# Substitutions in an antibody Fv against Pasteurellaceae lysozyme

Target, lysozyme from Pasteurellaceae: MKISEKGINHIIRDEGERLMAYQDIVGIWTIGVGHTGFVDGKPVARGMTITKEKSREILKVDLARFEKAVNANVKVPLTQNQFDALVSLAFNIGEGAFSRSTLVRKLNAGDYQGASQQFLVWKNAGGKVSQGLLNRRKREKALFDE

Starting Fv, numbered sequentially along each chain: VH: QVQLQESGPGLVAPSQSLSITCTVSGFSPTNYLDNWVRQPPGKGLEWLGMIDKDGFTLYNSALKSRLSISKDNSKSQVFLKMNSLHTDDTARYYCARTPGLALAYWGQGTTVTVSS VL: DIVLTQSPASLSASVGETVTITCRASGNIYTKLAWYQQKQGKSPQLLVYYASKLADGVPSRFSGSGSGTQYSLKINSLQPDDFGSYYCQHFYSLRTFGGGTKLEIK

A model of the two together, with the target as the first chain:
Amino acid sequence: MKISEKGINHIIRDEGERLMAYQDIVGIWTIGVGHTGFVDGKPVARGMTITKEKSREILKVDLARFEKAVNANVKVPLTQNQFDALVSLAFNIGEGAFSRSTLVRKLNAGDYQGASQQFLVWKNAGGKVSQGLLNRRKREKALFDE
Amino acid sequence: QVQLQESGPGLVAPSQSLSITCTVSGFSPTNYLDNWVRQPPGKGLEWLGMIDKDGFTLYNSALKSRLSISKDNSKSQVFLKMNSLHTDDTARYYCARTPGLALAYWGQGTTVTVSS
Amino acid sequence: DIVLTQSPASLSASVGETVTITCRASGNIYTKLAWYQQKQGKSPQLLVYYASKLADGVPSRFSGSGSGTQYSLKINSLQPDDFGSYYCQHFYSLRTFGGGTKLEIK
Repeated sequence: MKISEKGINHIIRDEGERLMAYQDIVGIWTIGVGHTGFVDGKPVARGMTITKEKSREILKVDLARFEKAVNANVKVPLTQNQFDALVSLAFNIGEGAFSRSTLVRKLNAGDYQGASQQFLVWKNAGGKVSQGLLNRRKREKALFDE
Repeated sequence: QVQLQESGPGLVAPSQSLSITCTVSGFSPTNYLDNWVRQPPGKGLEWLGMIDKDGFTLYNSALKSRLSISKDNSKSQVFLKMNSLHTDDTARYYCARTPGLALAYWGQGTTVTVSS
Repeated sequence: DIVLTQSPASLSASVGETVTITCRASGNIYTKLAWYQQKQGKSPQLLVYYASKLADGVPSRFSGSGSGTQYSLKINSLQPDDFGSYYCQHFYSLRTFGGGTKLEIK
């Protein structure tokens, strides 16, 4: 499966989109929806700009790894909304944490409802509950449950 | 072709524990779930729980406190244990294996009677 | 927990008739439903999975349909070998069987 435009819009809303290159908190040049490295063979650097359409194209390429992680690790049928929600989660927590999660184990055992509840466990930053992460998890859970 | 065979105690006293073994033979898919299902005399089917190939378990929520499912992959065996038996636990007990989510392969079942 | 309400609880029909058995879920199960046949004294056998897919070796006179909370099993041109009990089961939130339908031949 591949992420839908609805799923992409959910990710952009949660991550933010910057059409002009900026440095993140550790000084890494970033553009679009959290994209680092290269755009059309040119390194992301001061002064680089992209269109919204280009930002979306870059995101679709960046998401391919997480689409692959969901497709490889989830061995049961998904609705498009469920797939989109899982890609969003994997994008945020990383493919390793996603593949080892209780969410994936419950899902593969036919407990979709228990898997839905497992979105909410990914809420901590620095050992404390982040309200921002919890709110994001609730939006992803709501998408999974649609 | 997958074959499942249940082996159990037949007769068990109330308040004691039930142990049933499912022995699986034949070719199986690489991804599967093993399930336990029971059927009281003259009544319908009740799902008890499952175990995946790696030992992850899920249980019927009403019976969870009394159930334990385990396995020994080296012997191709799956085990059901149920504690604190009541006469209502009298049933035919089945194991079933699924390559997906539906119960495709069933054992013939073994009858367990809970009576003093 | 999602409850399945299966109806009718029993029915009688003649060879050659068409019958329909229904299964209603208390919540959306997204076609994660199977149908099983159990003949007297035998183990259950899978007929249909994912609401509408026939299991291997099942005659095409059996068909499943439905979505959301409403599902059905249809048996066309009923044969003597078709009598017994029929169970639906969902596999969306753990697993639960319907109460069963006993099909008797007149």

All structures and binding effects here are computational predictions, not measurements.

## Mutant 1: VL p.Phe91Tyr, p.Tyr92Val, p.Arg95Met

Q: Are these CDR-L3 substitutions predicted to be favourable or unfavourable for binding?

A: Strongly unfavourable, so the starting design remains the template, the best design so far. In it, VL Tyr92 hydrogen-bonds to target Gln82 and packs against Tyr112, VL Arg95 bonds to the target's Ala109 backbone, and VL Phe91 grazes target Gly110 and Tyr112. Valine and methionine cannot make side-chain bonds like these, which may explain why the mutant finds no reliable pose.

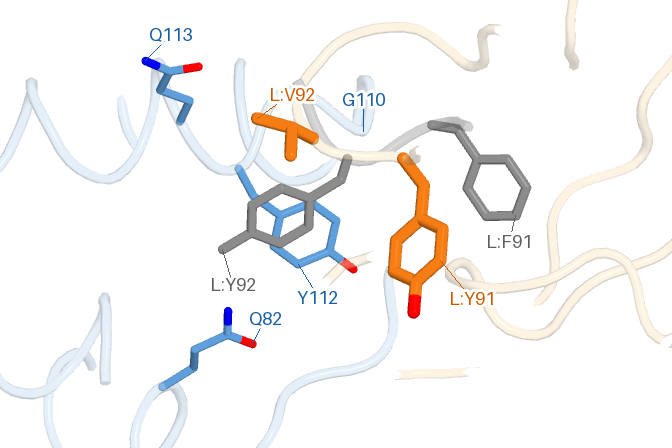
VL p.Tyr92Val and p.Phe91Tyr near target Gln82, Gly110, Tyr112 and Gln113, with old side chains gray, new ones orange and target residues blue. These views use one predicted model apiece and draw its polar contacts as dashes; some don't hold up in repeat predictions, and the text doesn't count them.

## Mutant 2: VH p.Gly100Leu

Q: Is this CDR-H3 substitution likely to harm binding?

A: No, it is predicted to be neutral, and the template stays. The glycine has no stable target contact and leucine only brushes target Lys75, so the added bulk seems to find little to grip.

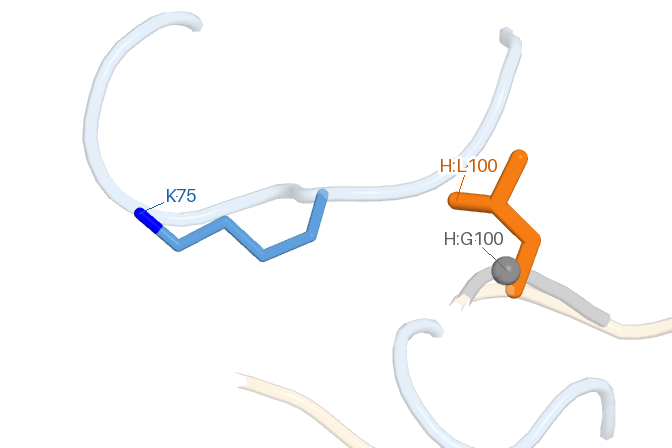
VH p.Gly100Leu beside target Lys75.

## Mutant 3: VH p.Asp52Glu, p.Phe56Leu, p.Leu101Met

Q: Following these CDR-H2 and CDR-H3 substitutions, how does predicted binding compare with the template's?

A: It is far worse, and the mutant is dropped. In the template, VH Asp52 forms a salt bridge with target Arg105, VH Phe56 lies against target Arg105 and Lys106, and VH Leu101 meets target Val76 and Gly110. Charge and hydrophobicity are conserved, yet no dependable pose emerges, suggesting that shape matters at one or more of these positions.

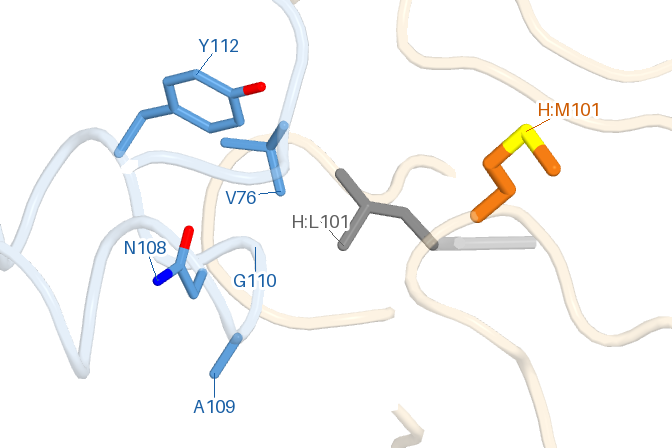
VH p.Leu101Met overlaid on the template's pose, near target Val76, Asn108, Ala109, Gly110 and Tyr112.

## Mutant 4: VH p.Lys53Arg, p.Gly100Lys; VL p.Tyr30His, p.Thr31Asn

Q: Is this combination expected to be favourable or unfavourable for binding?

A: Neither; it looks neutral and is not kept. In CDR-L1, histidine preserves VL Tyr30's packing on target Thr79 and its hydrogen bond to the Glu146 backbone, but loses the bond to Asp145. The other substituted positions make no lasting contact before or after, while VH Phe56 gains target Ala109.

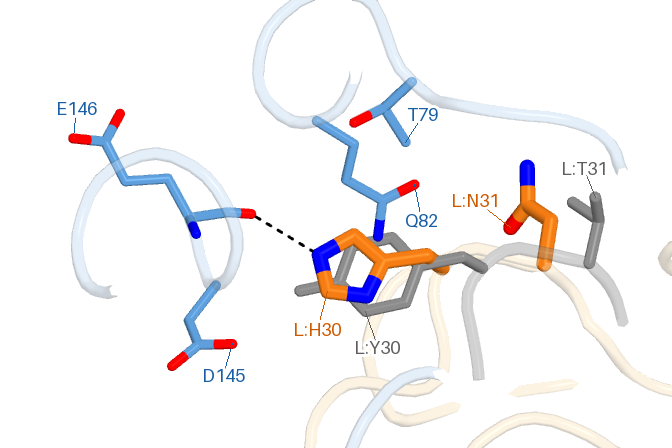
VL p.Tyr30His and p.Thr31Asn near target Thr79, Gln82, Asp145 and Glu146.

## Mutant 5: VL p.Ser93Gly

Q: Is this CDR-L3 substitution likely to harm binding?

A: No, predicted binding improves, and this becomes the template. Serine hydrogen-bonds to and packs on target Gln113, whereas glycine lightly touches the stretch from Gly110 to Gln113. VL Ile2 and Tyr92 now pack on that glutamine, and VH Leu58 replaces VL Leu94 against target Asp111. Losing the side chain may let the loop settle more snugly.

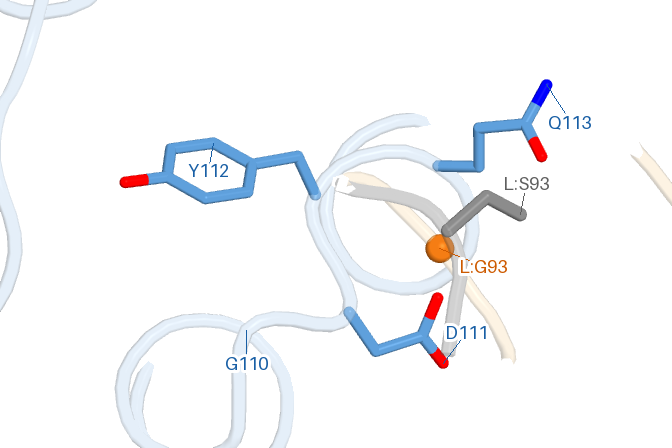
VL p.Ser93Gly beside target Gly110, Asp111, Tyr112 and Gln113.

## Mutant 6: VL p.Gly93Tyr

Q: With tyrosine at this same position, how does predicted binding compare with the template's?

A: It is much worse, with no credible pose, so glycine stays. Glycine sits close to target Gly110 through Gln113, probably leaving no room for an aromatic ring.

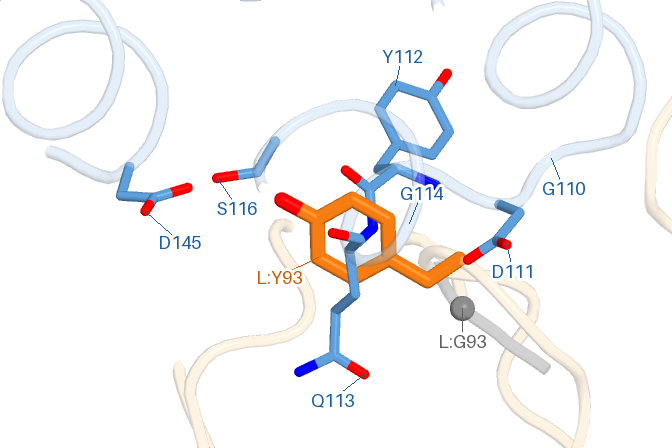
VL p.Gly93Tyr overlaid on the template's pose, near target Gly110 to Gly114, Ser116 and Asp145.

## Mutant 7: VH p.Phe56Val

Q: Is this CDR-H2 substitution predicted to be favourable or unfavourable for binding?

A: Very unfavourable; the template is unchanged. The phenylalanine ring rests on target Arg105 and Lys106, whose long side chains offer hydrocarbon surface. Valine is probably too short to cover them, and the complex no longer models reliably.

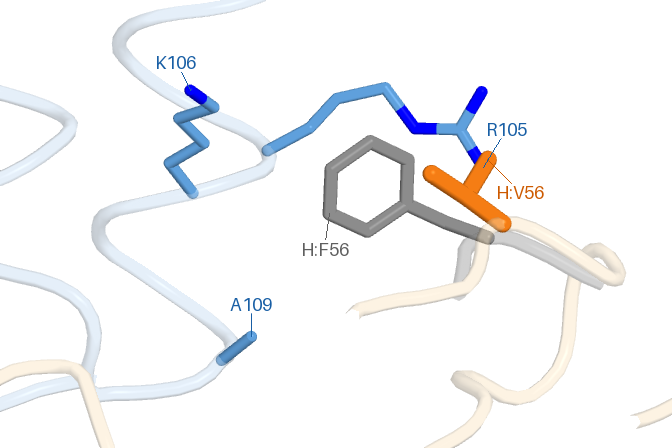
VH p.Phe56Val overlaid on the template's pose, near target Arg105, Lys106 and Ala109.

## Mutant 8: VH p.Asn31Phe; VL p.Tyr30Lys, p.Phe91Leu

Q: Are these substitutions likely to harm binding?

A: No, they are predicted to help, and all carry forward. In CDR-H1, VH Phe31 packs on target Lys75 and Asn108, where asparagine had no stable contact. VL Lys30 keeps the backbone bonds to target Asp145 and Glu146 and packs on Thr79 instead of Glu146; its charge may suit this acidic end. VL Leu91, like phenylalanine, only skims target Gly110 and Tyr112.

VH Phe56 and Leu58 also gain target Ala109, and VH Leu101 gains target Tyr112. No single substitution can take the credit.

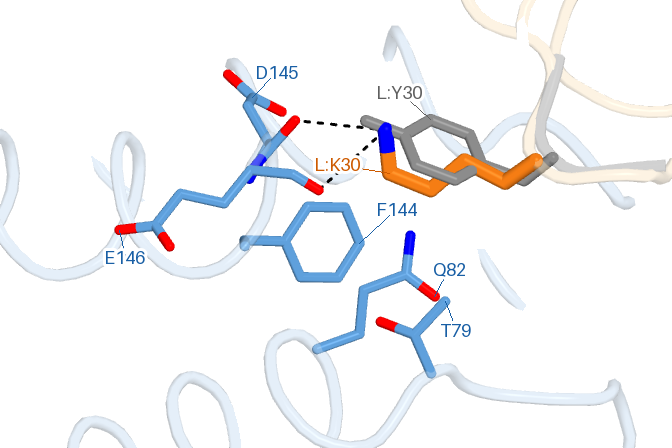
VL p.Tyr30Lys near target Thr79, Gln82, Phe144, Asp145 and Glu146.

## Mutant 9: VH p.Phe31Pro, p.Leu33Ser; VL p.Lys30Glu, p.Leu94Ile

Q: Following these substitutions, how does predicted binding compare with the template's?

A: It is far worse, without a trustworthy pose, and none is kept. The VH substitutions remove the ring on target Lys75 and Asn108 and the leucine on Ala109. VL Glu30 may be repelled by target Asp145 and Glu146, while the replaced VL Leu94 only grazes target Asp111. Their effects cannot be separated.

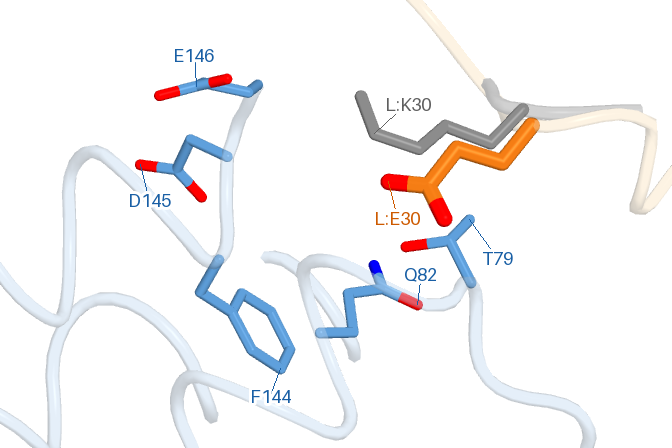
VL p.Lys30Glu overlaid on the template's pose, near target Thr79, Gln82, Phe144, Asp145 and Glu146.

## Mutant 10: VH p.Lys53Glu, p.Asp54Glu, p.Gly100Lys

Q: Are these CDR-H2 and CDR-H3 substitutions expected to be favourable or unfavourable for binding?

A: Neither, so the template stands. VH positions 53 and 100 still lack persistent target contacts, and VH position 54 brushes target Arg105 with either acid. VH Phe31 adds packing on target Val76 without evident benefit.

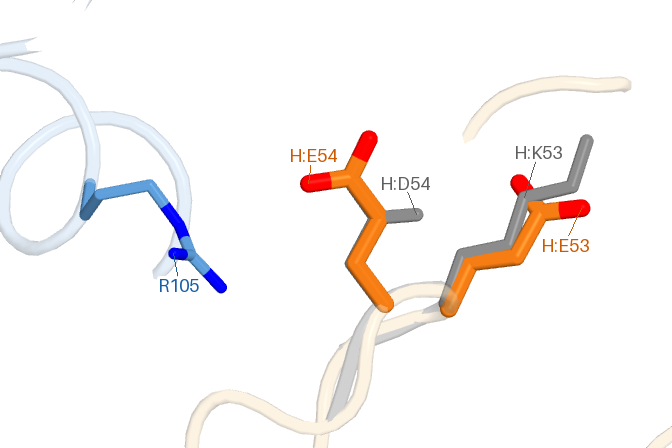
VH p.Asp54Glu and p.Lys53Glu near target Arg105.

## Mutant 11: VH p.Asp54Glu

Q: Is this substitution alone likely to harm binding?

A: No, it is predicted to be neutral and is not adopted. Both acids make only glancing contact with target Arg105, so the extra length apparently adds nothing.

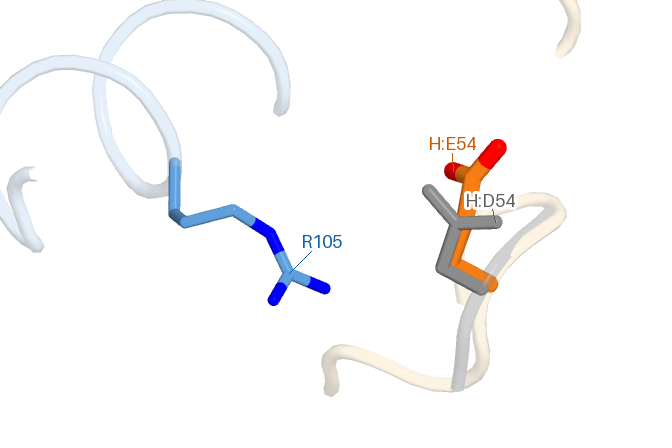
VH p.Asp54Glu beside target Arg105.

## Mutant 12: VL p.Tyr50Phe, p.Leu91Gln, p.Tyr92Arg, p.Arg95Leu

Q: Following these CDR-L2 and CDR-L3 substitutions, how does predicted binding compare with the template's?

A: It is much worse, with no reliable pose, and the template stays. There, VL Tyr50 packs on target Pro77, VL Leu91 skims target Gly110 and Tyr112, VL Tyr92 engages target Gln82, Tyr112 and Gln113, and VL Arg95 holds target Ala109 and Gly110. Losing the Tyr92 ring or the Arg95 hydrogen bond is a plausible cause.

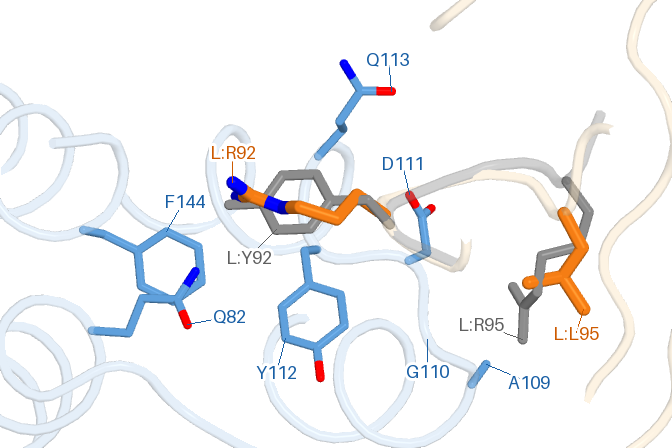
VL p.Tyr92Arg and p.Arg95Leu overlaid on the template's pose, near target Gln82, Ala109 to Gln113 and Phe144.

## Mutant 13: VH p.Met50Leu, p.Lys53Glu, p.Pro99Phe, p.Gly100Lys

Q: Are these CDR-H2 and CDR-H3 substitutions predicted to be favourable or unfavourable for binding?

A: Favourable, making this the template. VH Leu50 touches target Ala109 more lightly than methionine, and the other substituted positions have no stable contact before or after. VH Phe31 gains target Val76, VL Arg95 gains a hydrogen bond to the target's Gly110 backbone, and VH Leu101 loses target Tyr112. These contacts do not clearly explain the gain, which may come from altered loop shape.

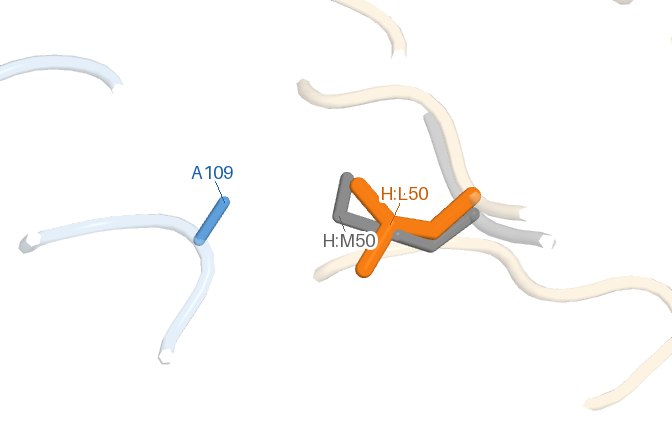
VH p.Met50Leu beside target Ala109.

## Mutant 14: VL p.Tyr92Arg

Q: Is this CDR-L3 substitution alone likely to harm binding?

A: Yes, predicted binding falls sharply, so tyrosine stays. It hydrogen-bonds to target Gln82 and meets Tyr112 and Gln113 through both packing and backbone bonds. Arginine can also donate hydrogen bonds but yields no convincing pose, suggesting that the ring's fit matters.

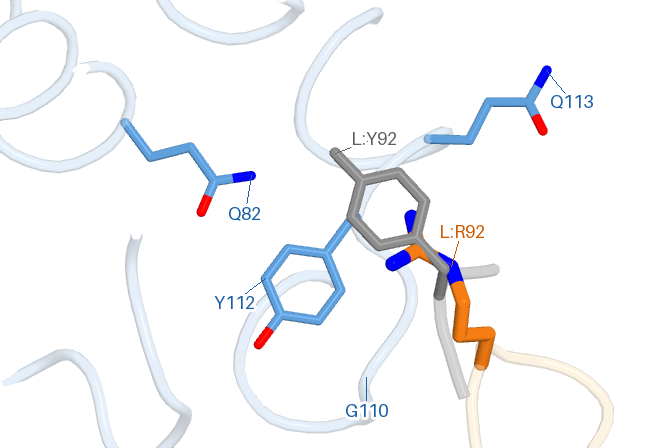
VL p.Tyr92Arg near target Gln82, Gly110, Tyr112 and Gln113.

## Mutant 15: VH p.Leu50Trp, p.Phe56Val, p.Leu58Met

Q: Following these CDR-H2 substitutions, how does predicted binding compare with the template's?

A: It is far worse, and the mutant is discarded. All three original residues touch target Ala109, with VH Phe56 also covering target Arg105 and Lys106, and VH Leu58 target Asp111. Tryptophan may crowd this patch, but p.Phe56Val alone already costs mutant 7 its pose and could do so here too.

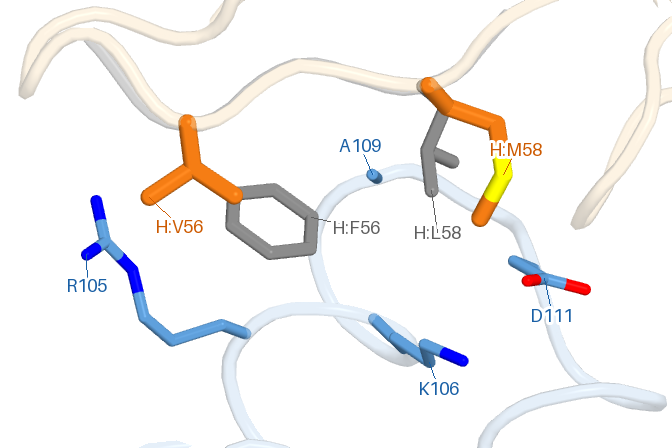
VH p.Phe56Val and p.Leu58Met overlaid on the template's pose, near target Arg105, Lys106, Ala109 and Asp111.

## Mutant 16: VH p.Phe56Leu, p.Leu101Val; VL p.Tyr50Thr, p.Gly93Ser

Q: Is this combination expected to be favourable or unfavourable for binding?

A: Strongly unfavourable, with no dependable pose; the template stays. Smaller side chains probably weaken packing at VH 56 (target Arg105, Lys106, Ala109), VH 101 (target Val76, Gly110) and VL 50 (target Pro77). Serine may also disturb VL Gly93's backbone bond to target Gly110, although the starting design accommodates it.

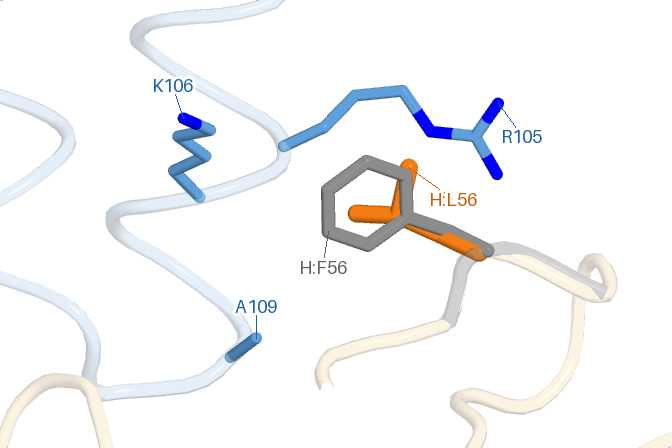
VH p.Phe56Leu overlaid on the template's pose, near target Arg105, Lys106 and Ala109.

## The final design

Mutant 13 is the best overall, with a confidently modelled interface and far better predicted binding than the start. It carries VH p.Asn31Phe, p.Met50Leu, p.Lys53Glu, p.Pro99Phe and p.Gly100Lys, and VL p.Tyr30Lys, p.Phe91Leu and p.Ser93Gly.

Final Fv: VH: QVQLQESGPGLVAPSQSLSITCTVSGFSPTFYLDNWVRQPPGKGLEWLGLIDEDGFTLYNSALKSRLSISKDNSKSQVFLKMNSLHTDDTARYYCARTFKLALAYWGQGTTVTVSS VL: DIVLTQSPASLSASVGETVTITCRASGNIKTKLAWYQQKQGKSPQLLVYYASKLADGVPSRFSGSGSGTQYSLKINSLQPDDFGSYYCQHLYGLRTFGGGTKLEIK

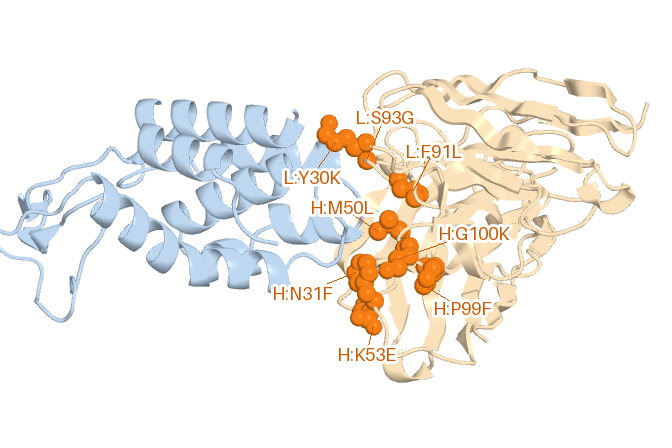
The final complex, with target pale blue, binder pale orange and side chains that differ from the start as orange spheres.

## What this target wants

Single substitutions give the clearest guidance. The predictions favour phenylalanine at VH 56 over target Arg105 and Lys106, tyrosine at VL 92 against target Gln82, Tyr112 and Gln113, and glycine at VL 93 beside the target's Gly110 loop.

With less certainty, they favour hydrophobic packing from VH Phe31, Leu33, Leu58 and Leu101 around target Val76 and Ala109, and from VL Tyr50 on target Pro77. The favoured polar contacts pair VH Asp52 with target Arg105, VL Arg95 with the target's Ala109 and Gly110 backbone, and VL Lys30 with the target's acidic end. VH 53, 54 and 100 appear tolerant.

The predictions argue against shrinking VH Phe56, replacing the VL Tyr92 ring, adding bulk at VL 93 and, more tentatively, placing an acid at VL 30.